The binder covered a largely helical surface of OPG106, the dual specificity protein phosphatase of Variola virus. A hydrophobic stretch of methionine, leucine and tyrosine formed its middle, flanked by the target's amino-terminal helix and by loops bearing polar and charged side chains.

Target sequence: MDKKSLYKYLLLRSTGDMRRAKSPTIMTRVTNNVYLGNYKNAMNAPSSEVKFKYVLNLTMDKYTLPNSNINIIHIPLVDDTTTDISKYFDDVTAFLSKCDQRNEPVLVHCVAGVNRSGAMILAYLMSKNKESSPMLYFLYVYHSMRDLRGAFVENPSFKRQIIEKYVIDKN

Starting binder sequence: SAEEFFKLFDKYMAEAQELENKIYDPESGLSEEEKEKIFDRLEEMVDELKERFAGSFQDYLELLDDDDTRRRRRRAR

Co-folded model of the target and the binder:
């Protein structure tokens, strides 16, 4: 099966009715230490019950969080169909893995908490796959996260980049 | 019922491997209808896993980072 056909099938099987989905307003604990959220969740991170050590800012807005000890890591990304996010997958997933290993809470966010940050969270979850069936693993993880968030990685270019890295380009 | 989830999950991962091998094999000669049936079956597996384990996906994610717990679950009845 060629790559174009595989993208077609996986994209169609990971599409939801975006017109009826609402952007999530509450951040989600994805793993023990990795949280997924929106811009407002990041602005409120200093007052959160979670003692965040890091914020991974994936918006174009370079901001500070005054009166906090939170370390802001800024990777400015545009939420469109031409931005290559895959060049960050190895560095971001390794960083998130270390946060979990060290029990250092991190908020991964963009504006809506759906596409840019969702894609990095999905990359992280896919990077943990030690199973031999990556299509089933992708479909299970994606749909479970979409159920949890309402809207999750709806950008088809970002989905394609995830599928390329973790489903198609496996050895 | 976490034990039941992982038993089903392991079973479905093994079954999916055979189906996915047909998809990856350029020489399988699958029709478009046969490809759709494979993805329909994968989606049925997803639906069953979600239904059997409603609200337990986060429990699964917690276990991904716990090598000792995963080893015990794979060995447990």

All structures were computed, and changes in binding came from a model's rating of each interface, not from measurement. Each design was made from the best design so far and compared with it, and only those that improved on it were carried forward. Positions refer to the binder, and target residues are marked as such.

The first design combined Y to I at position 12, E to V at 20, I to S at 23 and K to L at 50. Y12 had grazed target L136, E20 had hydrogen-bonded to the backbone of target M135 and L136, I23 had touched target M1 and M135, and K50 had paired with target D147. The predicted loss was large. The binder could not be placed reliably, so no contacts were available to explain it.

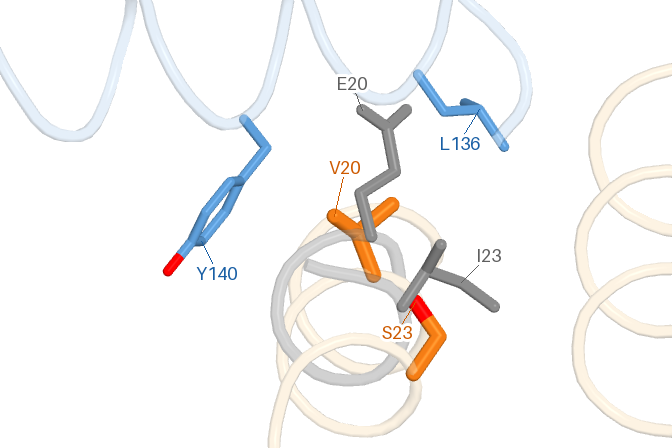
E to V at position 20 and I to S at 23 near target L136 and Y140, with the old binder laid onto the new pose, old side chains gray, new ones orange and target residues blue. Throughout, dashed lines are the polar contacts of just the one model drawn; only those that persist from model to model count as bonds in the text.

The second design changed Y to L at position 12, E to L at 36, F to M at 39 and E to W at 62. Y12 had brushed target L136, E36 had met target Y9 and R13, F39 had nestled among target Y9, L10, R13 and M135, and E62 had paired with target R29. A predicted loss followed. L36 made no lasting contact, M39 no longer reached target L10 or R13, and W62 lay on target N32. Thinner packing on the amino-terminal helix may have contributed.

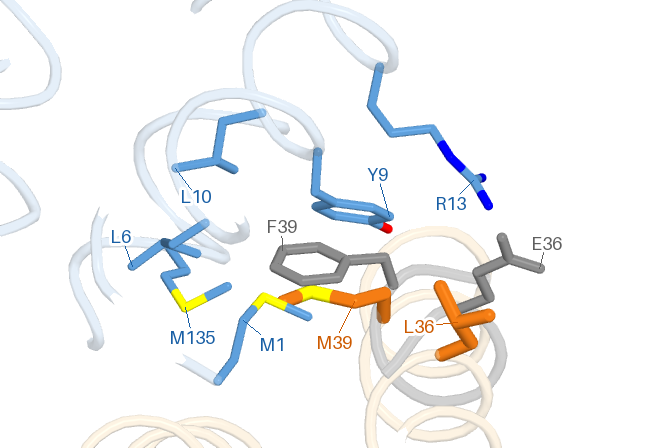
F to M at position 39 and E to L at 36, with target Y9, L10, R13 and M135.

Next came Y to Q at position 24, K to I at 35, V to L at 46 and D to W at 67. Y24 had contacted target L6, M135 and V167, K35 target M1 and Y9, and V46 target L139 and Y140, while D67 had no regular partner. The result was a large predicted loss. Although L46 added target H143 and W67 reached target K130, Q24 lost its hold and I35 kept only target M1. No substitution could be blamed individually.

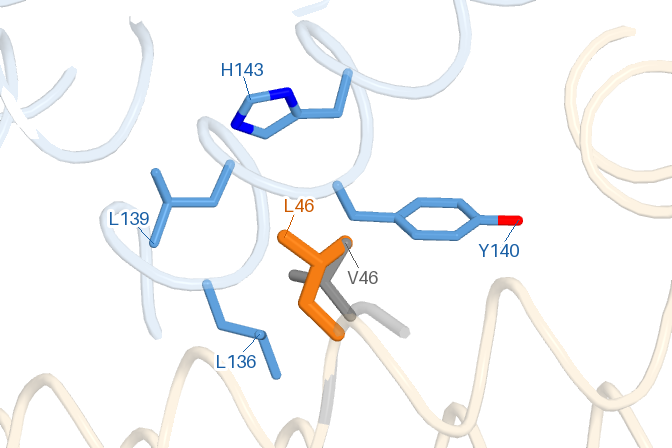
V to L at position 46, with target L139, Y140 and H143.

I to L at position 23 was tried alone, where isoleucine had rested against target M1 and M135. Predicted binding stayed about level. Leucine kept both contacts and the hydrogen bond to target M1, which joined two backbones and so needed no particular side chain.

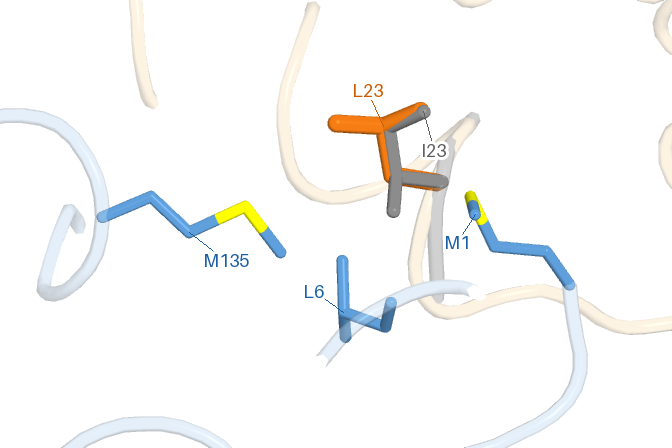
I to L at position 23, with target M1, L6 and M135.

The same substitution was then paired with F to I at position 57, in the binder's third helix, where the ring had covered target Y140, V141, S144 and M145. The prediction hardly moved. L23 retained its neighbours and I57 touched only target Y140 and S144, suggesting that the ring was dispensable.

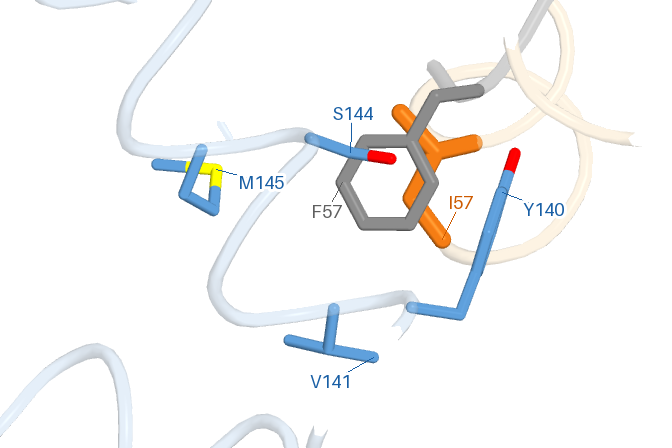
F to I at position 57, with target Y140, V141, S144 and M145.

The sixth design carried K to E at position 22, Y to L at 24, F to T at 57 and E to I at 62. K22 had made no lasting contact, Y24 had hydrogen-bonded to the backbone of target V167, F57 had lain along the helix bearing target Y140, and E62 had paired with target R29. Together they gave a predicted loss. L24 kept only target M135, T57 touched target S144 and L148, and I62 merely skimmed the loop around target R29. The shrunken contact at position 24 was one possible cause.

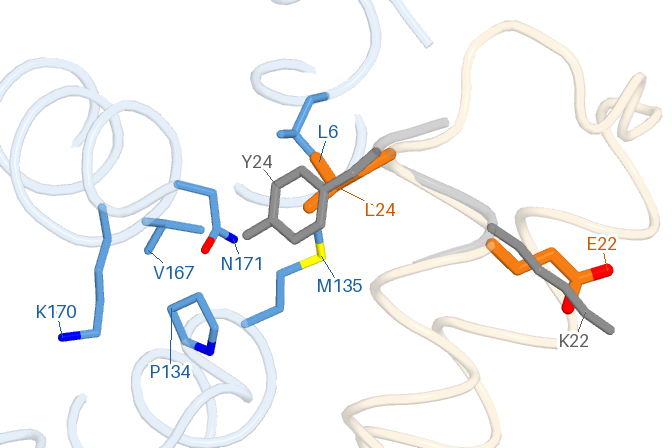
Y to L at position 24 and K to E at 22, with target L6, M135 and V167.

K to V at position 35 replaced a second-helix lysine lying against target M1 and Y9. This brought a predicted gain and became the best design so far. Valine touched the same two residues, so a compact, uncharged side chain probably suited the methionine and aromatic ring better than a long, charged one.

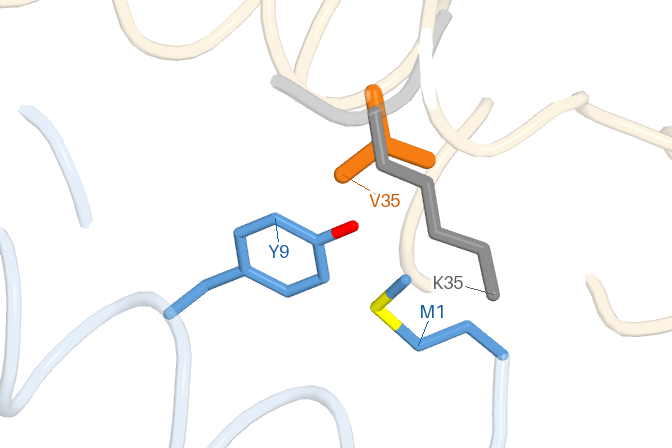
K to V at position 35, with target M1 and Y9.

With V35 in place, F to W at position 57 enlarged a ring that had touched target Y140, S144 and M145. Predicted binding was essentially unchanged. Tryptophan also reached target V141 and L148, but wider coverage here apparently offered no net benefit.

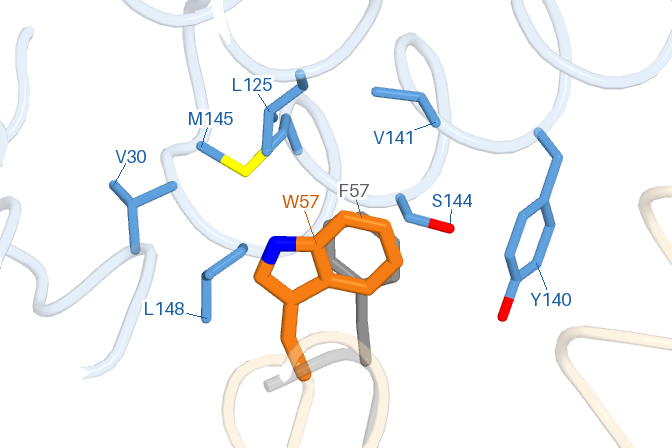
F to W at position 57, with target Y140, V141, S144, M145 and L148.

The ninth design joined Y to F at position 12 with D to Q at 65. Y12 had grazed target L136, and D65 had formed a salt bridge with target K128 while sitting near the negative charge of target D100. A slight predicted gain resulted, and both substitutions were kept. F12 remained peripheral, whereas Q65 lay against target T31, N32 and D100. The neutral amide may have relieved repulsion, though its effect was not isolated.

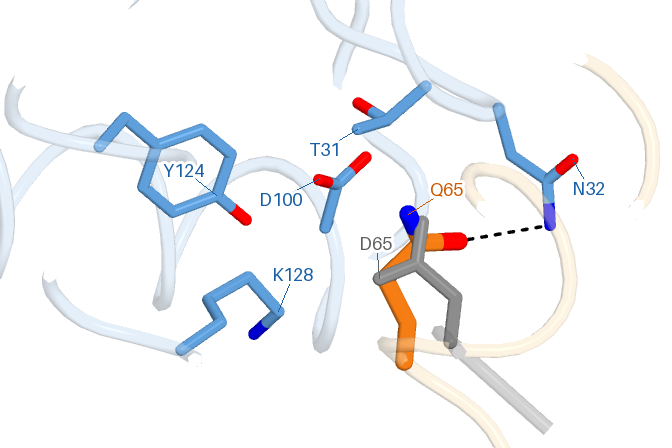
D to Q at position 65, with target T31, N32, D100 and K128.

V to L at position 35 then lengthened the side chain touching target M1 and Y9. The outcome was a predicted loss. Leucine kept those partners, but the binder's I23 lost its packing and backbone hydrogen bond with target M1. The extra bulk may have displaced the target's amino terminus.

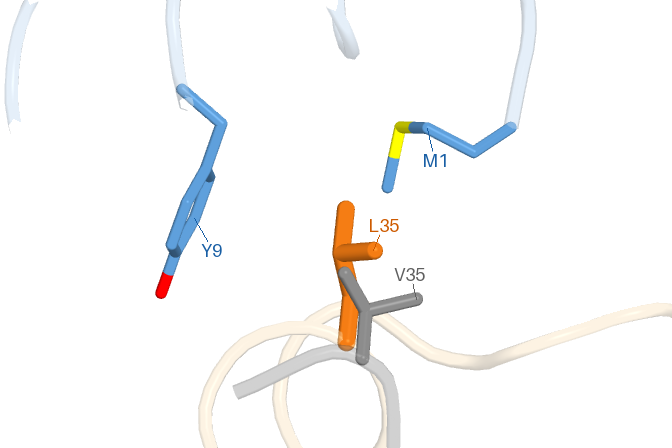
V to L at position 35, with target M1 and Y9.

E to L at position 20 replaced the glutamate that had hydrogen-bonded to the backbone of target M135 and L136. This single substitution caused a large predicted loss. Leucine leaned on target P134 and M135, but its side chain could accept no hydrogen bond. Backbone NH groups at the start of a helix lack partners within it, and the carboxylate had probably capped them.

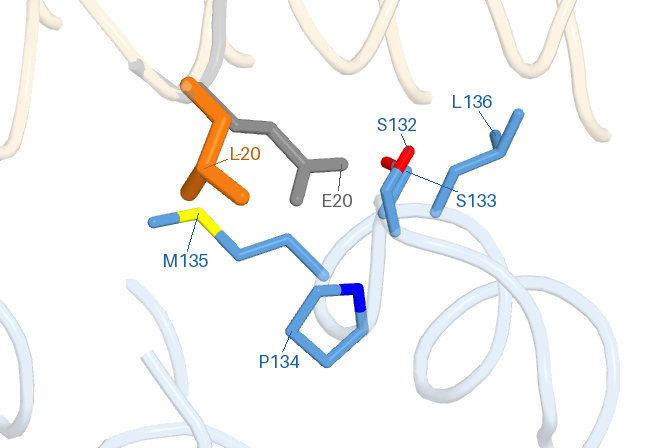
E to L at position 20, with target S133, P134, M135 and L136.

The twelfth design changed E to M at position 43, F to I at 57, Y to N at 60 and E to I at 62. E43 and E62 had formed salt bridges with target R13 and R29 respectively, F57 had covered target Y140, V141, S144 and M145, and Y60 had touched target Y137. There was a predicted gain, and all four were carried forward. M43 spanned target R13, L139 and H143, I57 met target S144 and L148, N60 only brushed target Y140, and I62 lay along target R29, V30 and T31. Nonpolar packing may have outweighed the salt bridges, but credit belonged to the set, and I62 had also appeared in a losing design.

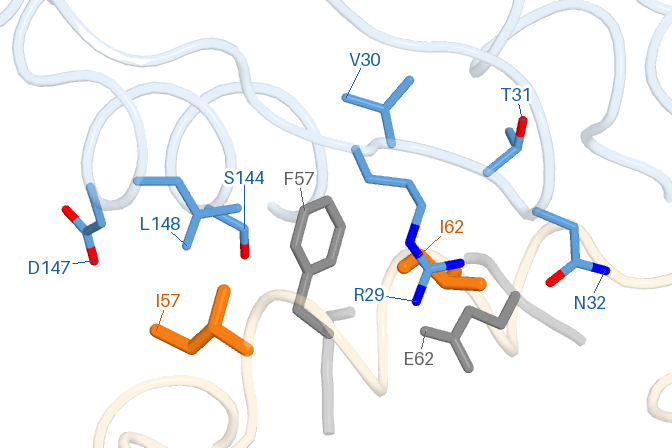
F to I at position 57 and E to I at 62, with target R29, V30, T31, S144 and L148.

On that background came A to V at position 16, F to H at 39, M to T at 45 and R to Q at 70. A16 and M45 had touched target L136, F39 had sat among target L6, Y9, L10, R13 and M135, and R70 had bonded to the backbone of target K128. This design showed a predicted loss. V16 and T45 still met target L136, Q70 lost the bond, and H39 contacted only target R13 and S14. The more polar ring was plausibly a poorer match for the hydrophobic patch.

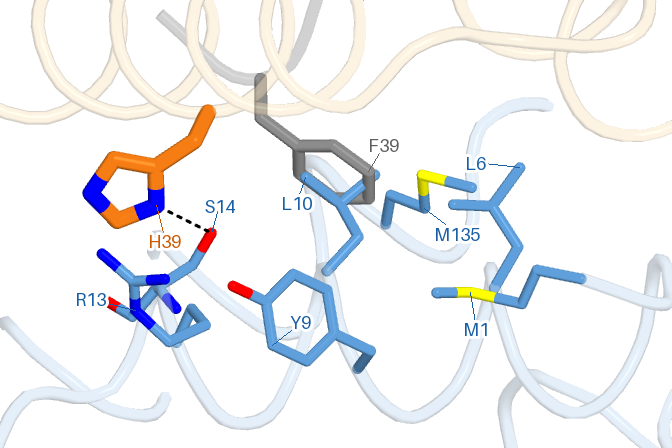
F to H at position 39, with target L6, Y9, L10, R13, S14 and M135.

G to D at position 55 and R to E at 71 altered a loop residue and a fourth-helix residue, neither in sustained contact with the target. No appreciable change was predicted. Both new side chains also stayed off the interface, which probably explained the tolerance.

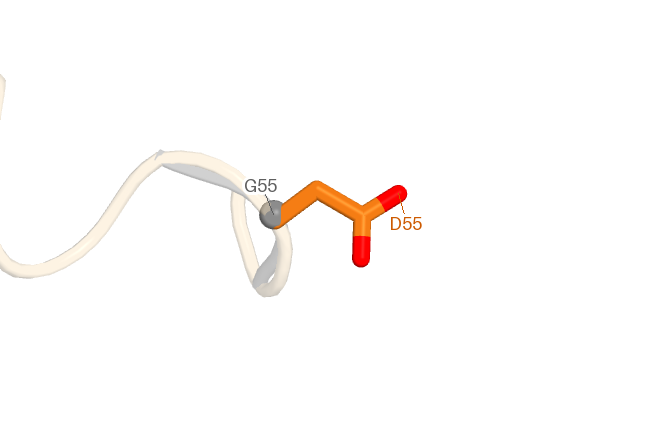
G to D at position 55, with no target residue close enough to be drawn.

Another design paired I to M at position 23 with D to W at 40. I23 had touched target M1 and M135, and D40 had formed a salt bridge with target R13. The pair produced a predicted loss. M23 preserved the old contacts while W40 found no stable partner, making the missing salt bridge the likelier cause.

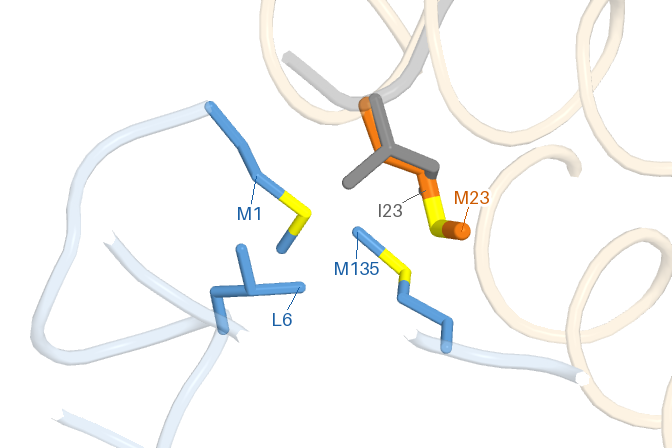
I to M at position 23, with target M1, L6 and M135.

I to L at position 23 was revisited in the best design so far, where isoleucine still met target M1 and M135. It was neutral for predicted binding. Leucine no longer packed against target M1, but its backbone bond to that residue and its contact with target M135 apparently sufficed.

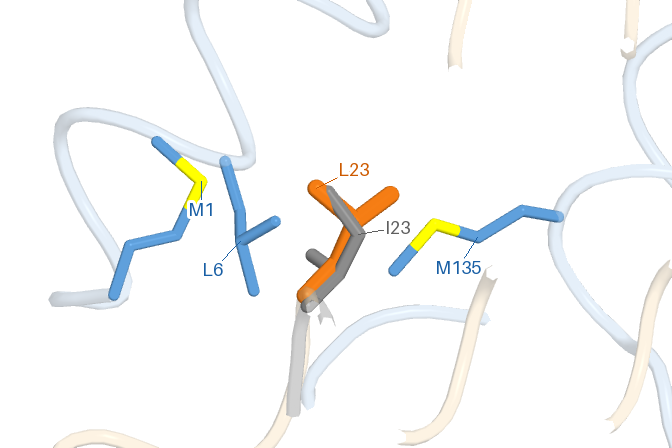
I to L at position 23, beside target M1, L6 and M135.

The seventeenth design combined M to S at position 13, Y to M at 24, E to Y at 36 and M to T at 43. M13 had touched target E131, S133, L136 and Y137, Y24 the patch around target L6 and M135, E36 target Y9 and R13, and M43 target R13, L139 and H143. Predicted binding held roughly steady. S13 hydrogen-bonded to the backbone of target S133 and T43 to target R13, while M24 kept target L6 and M135 and Y36 kept target Y9. The new polar contacts may have offset lost packing.

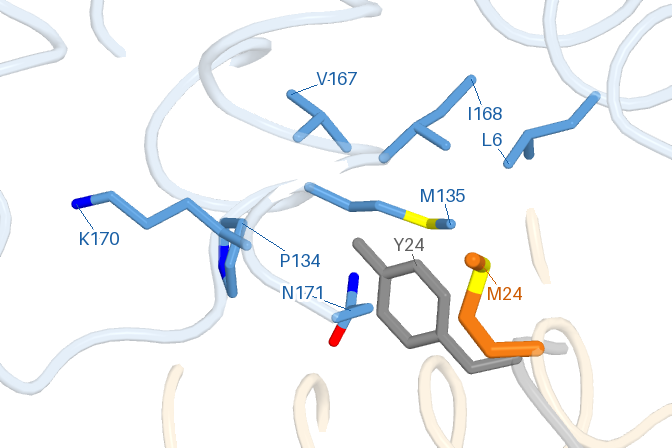
Y to M at position 24, with target L6, M135, V167 and N171.

The twelfth design was therefore the best overall, with a large predicted gain over the start and a confidently modelled interface. It differed from the starting binder at F12, V35, M43, I57, N60, I62 and Q65.

Final binder sequence: SAEEFFKLFDKFMAEAQELENKIYDPESGLSEEEVEKIFDRLMEMVDELKERFAGSIQDNLILLQDDDTRRRRRRAR

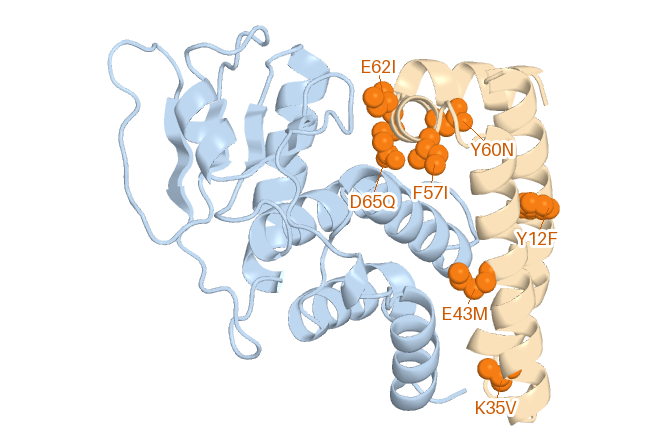
The whole final complex, with the target pale blue, the binder pale orange and the side chains that differ from the start as orange spheres.

The predictions favored a binder that laid nonpolar side chains over target M135, L136, L139 and Y140 and offered glutamate at position 20 to the backbone at the start of that helix. At position 35 they preferred compact valine to lysine or leucine. Evidence from combined substitutions, less certain, supported phenylalanine at 39, aspartate at 40 facing target R13, neutral glutamine at 65 near target D100, and a residue at 24, such as tyrosine or methionine, that reached both target L6 and M135. The binder's M43, I57, N60 and I62 were favored as a group. Position 23 accepted isoleucine or leucine, 57 accepted hydrophobic side chains of several sizes, and 55 and 71 tolerated negative charge. The predictions argued most clearly against a nonpolar residue at 20 and extra bulk at 35, and more tentatively against giving up the packing at 24 and 39 or the salt bridge at 40.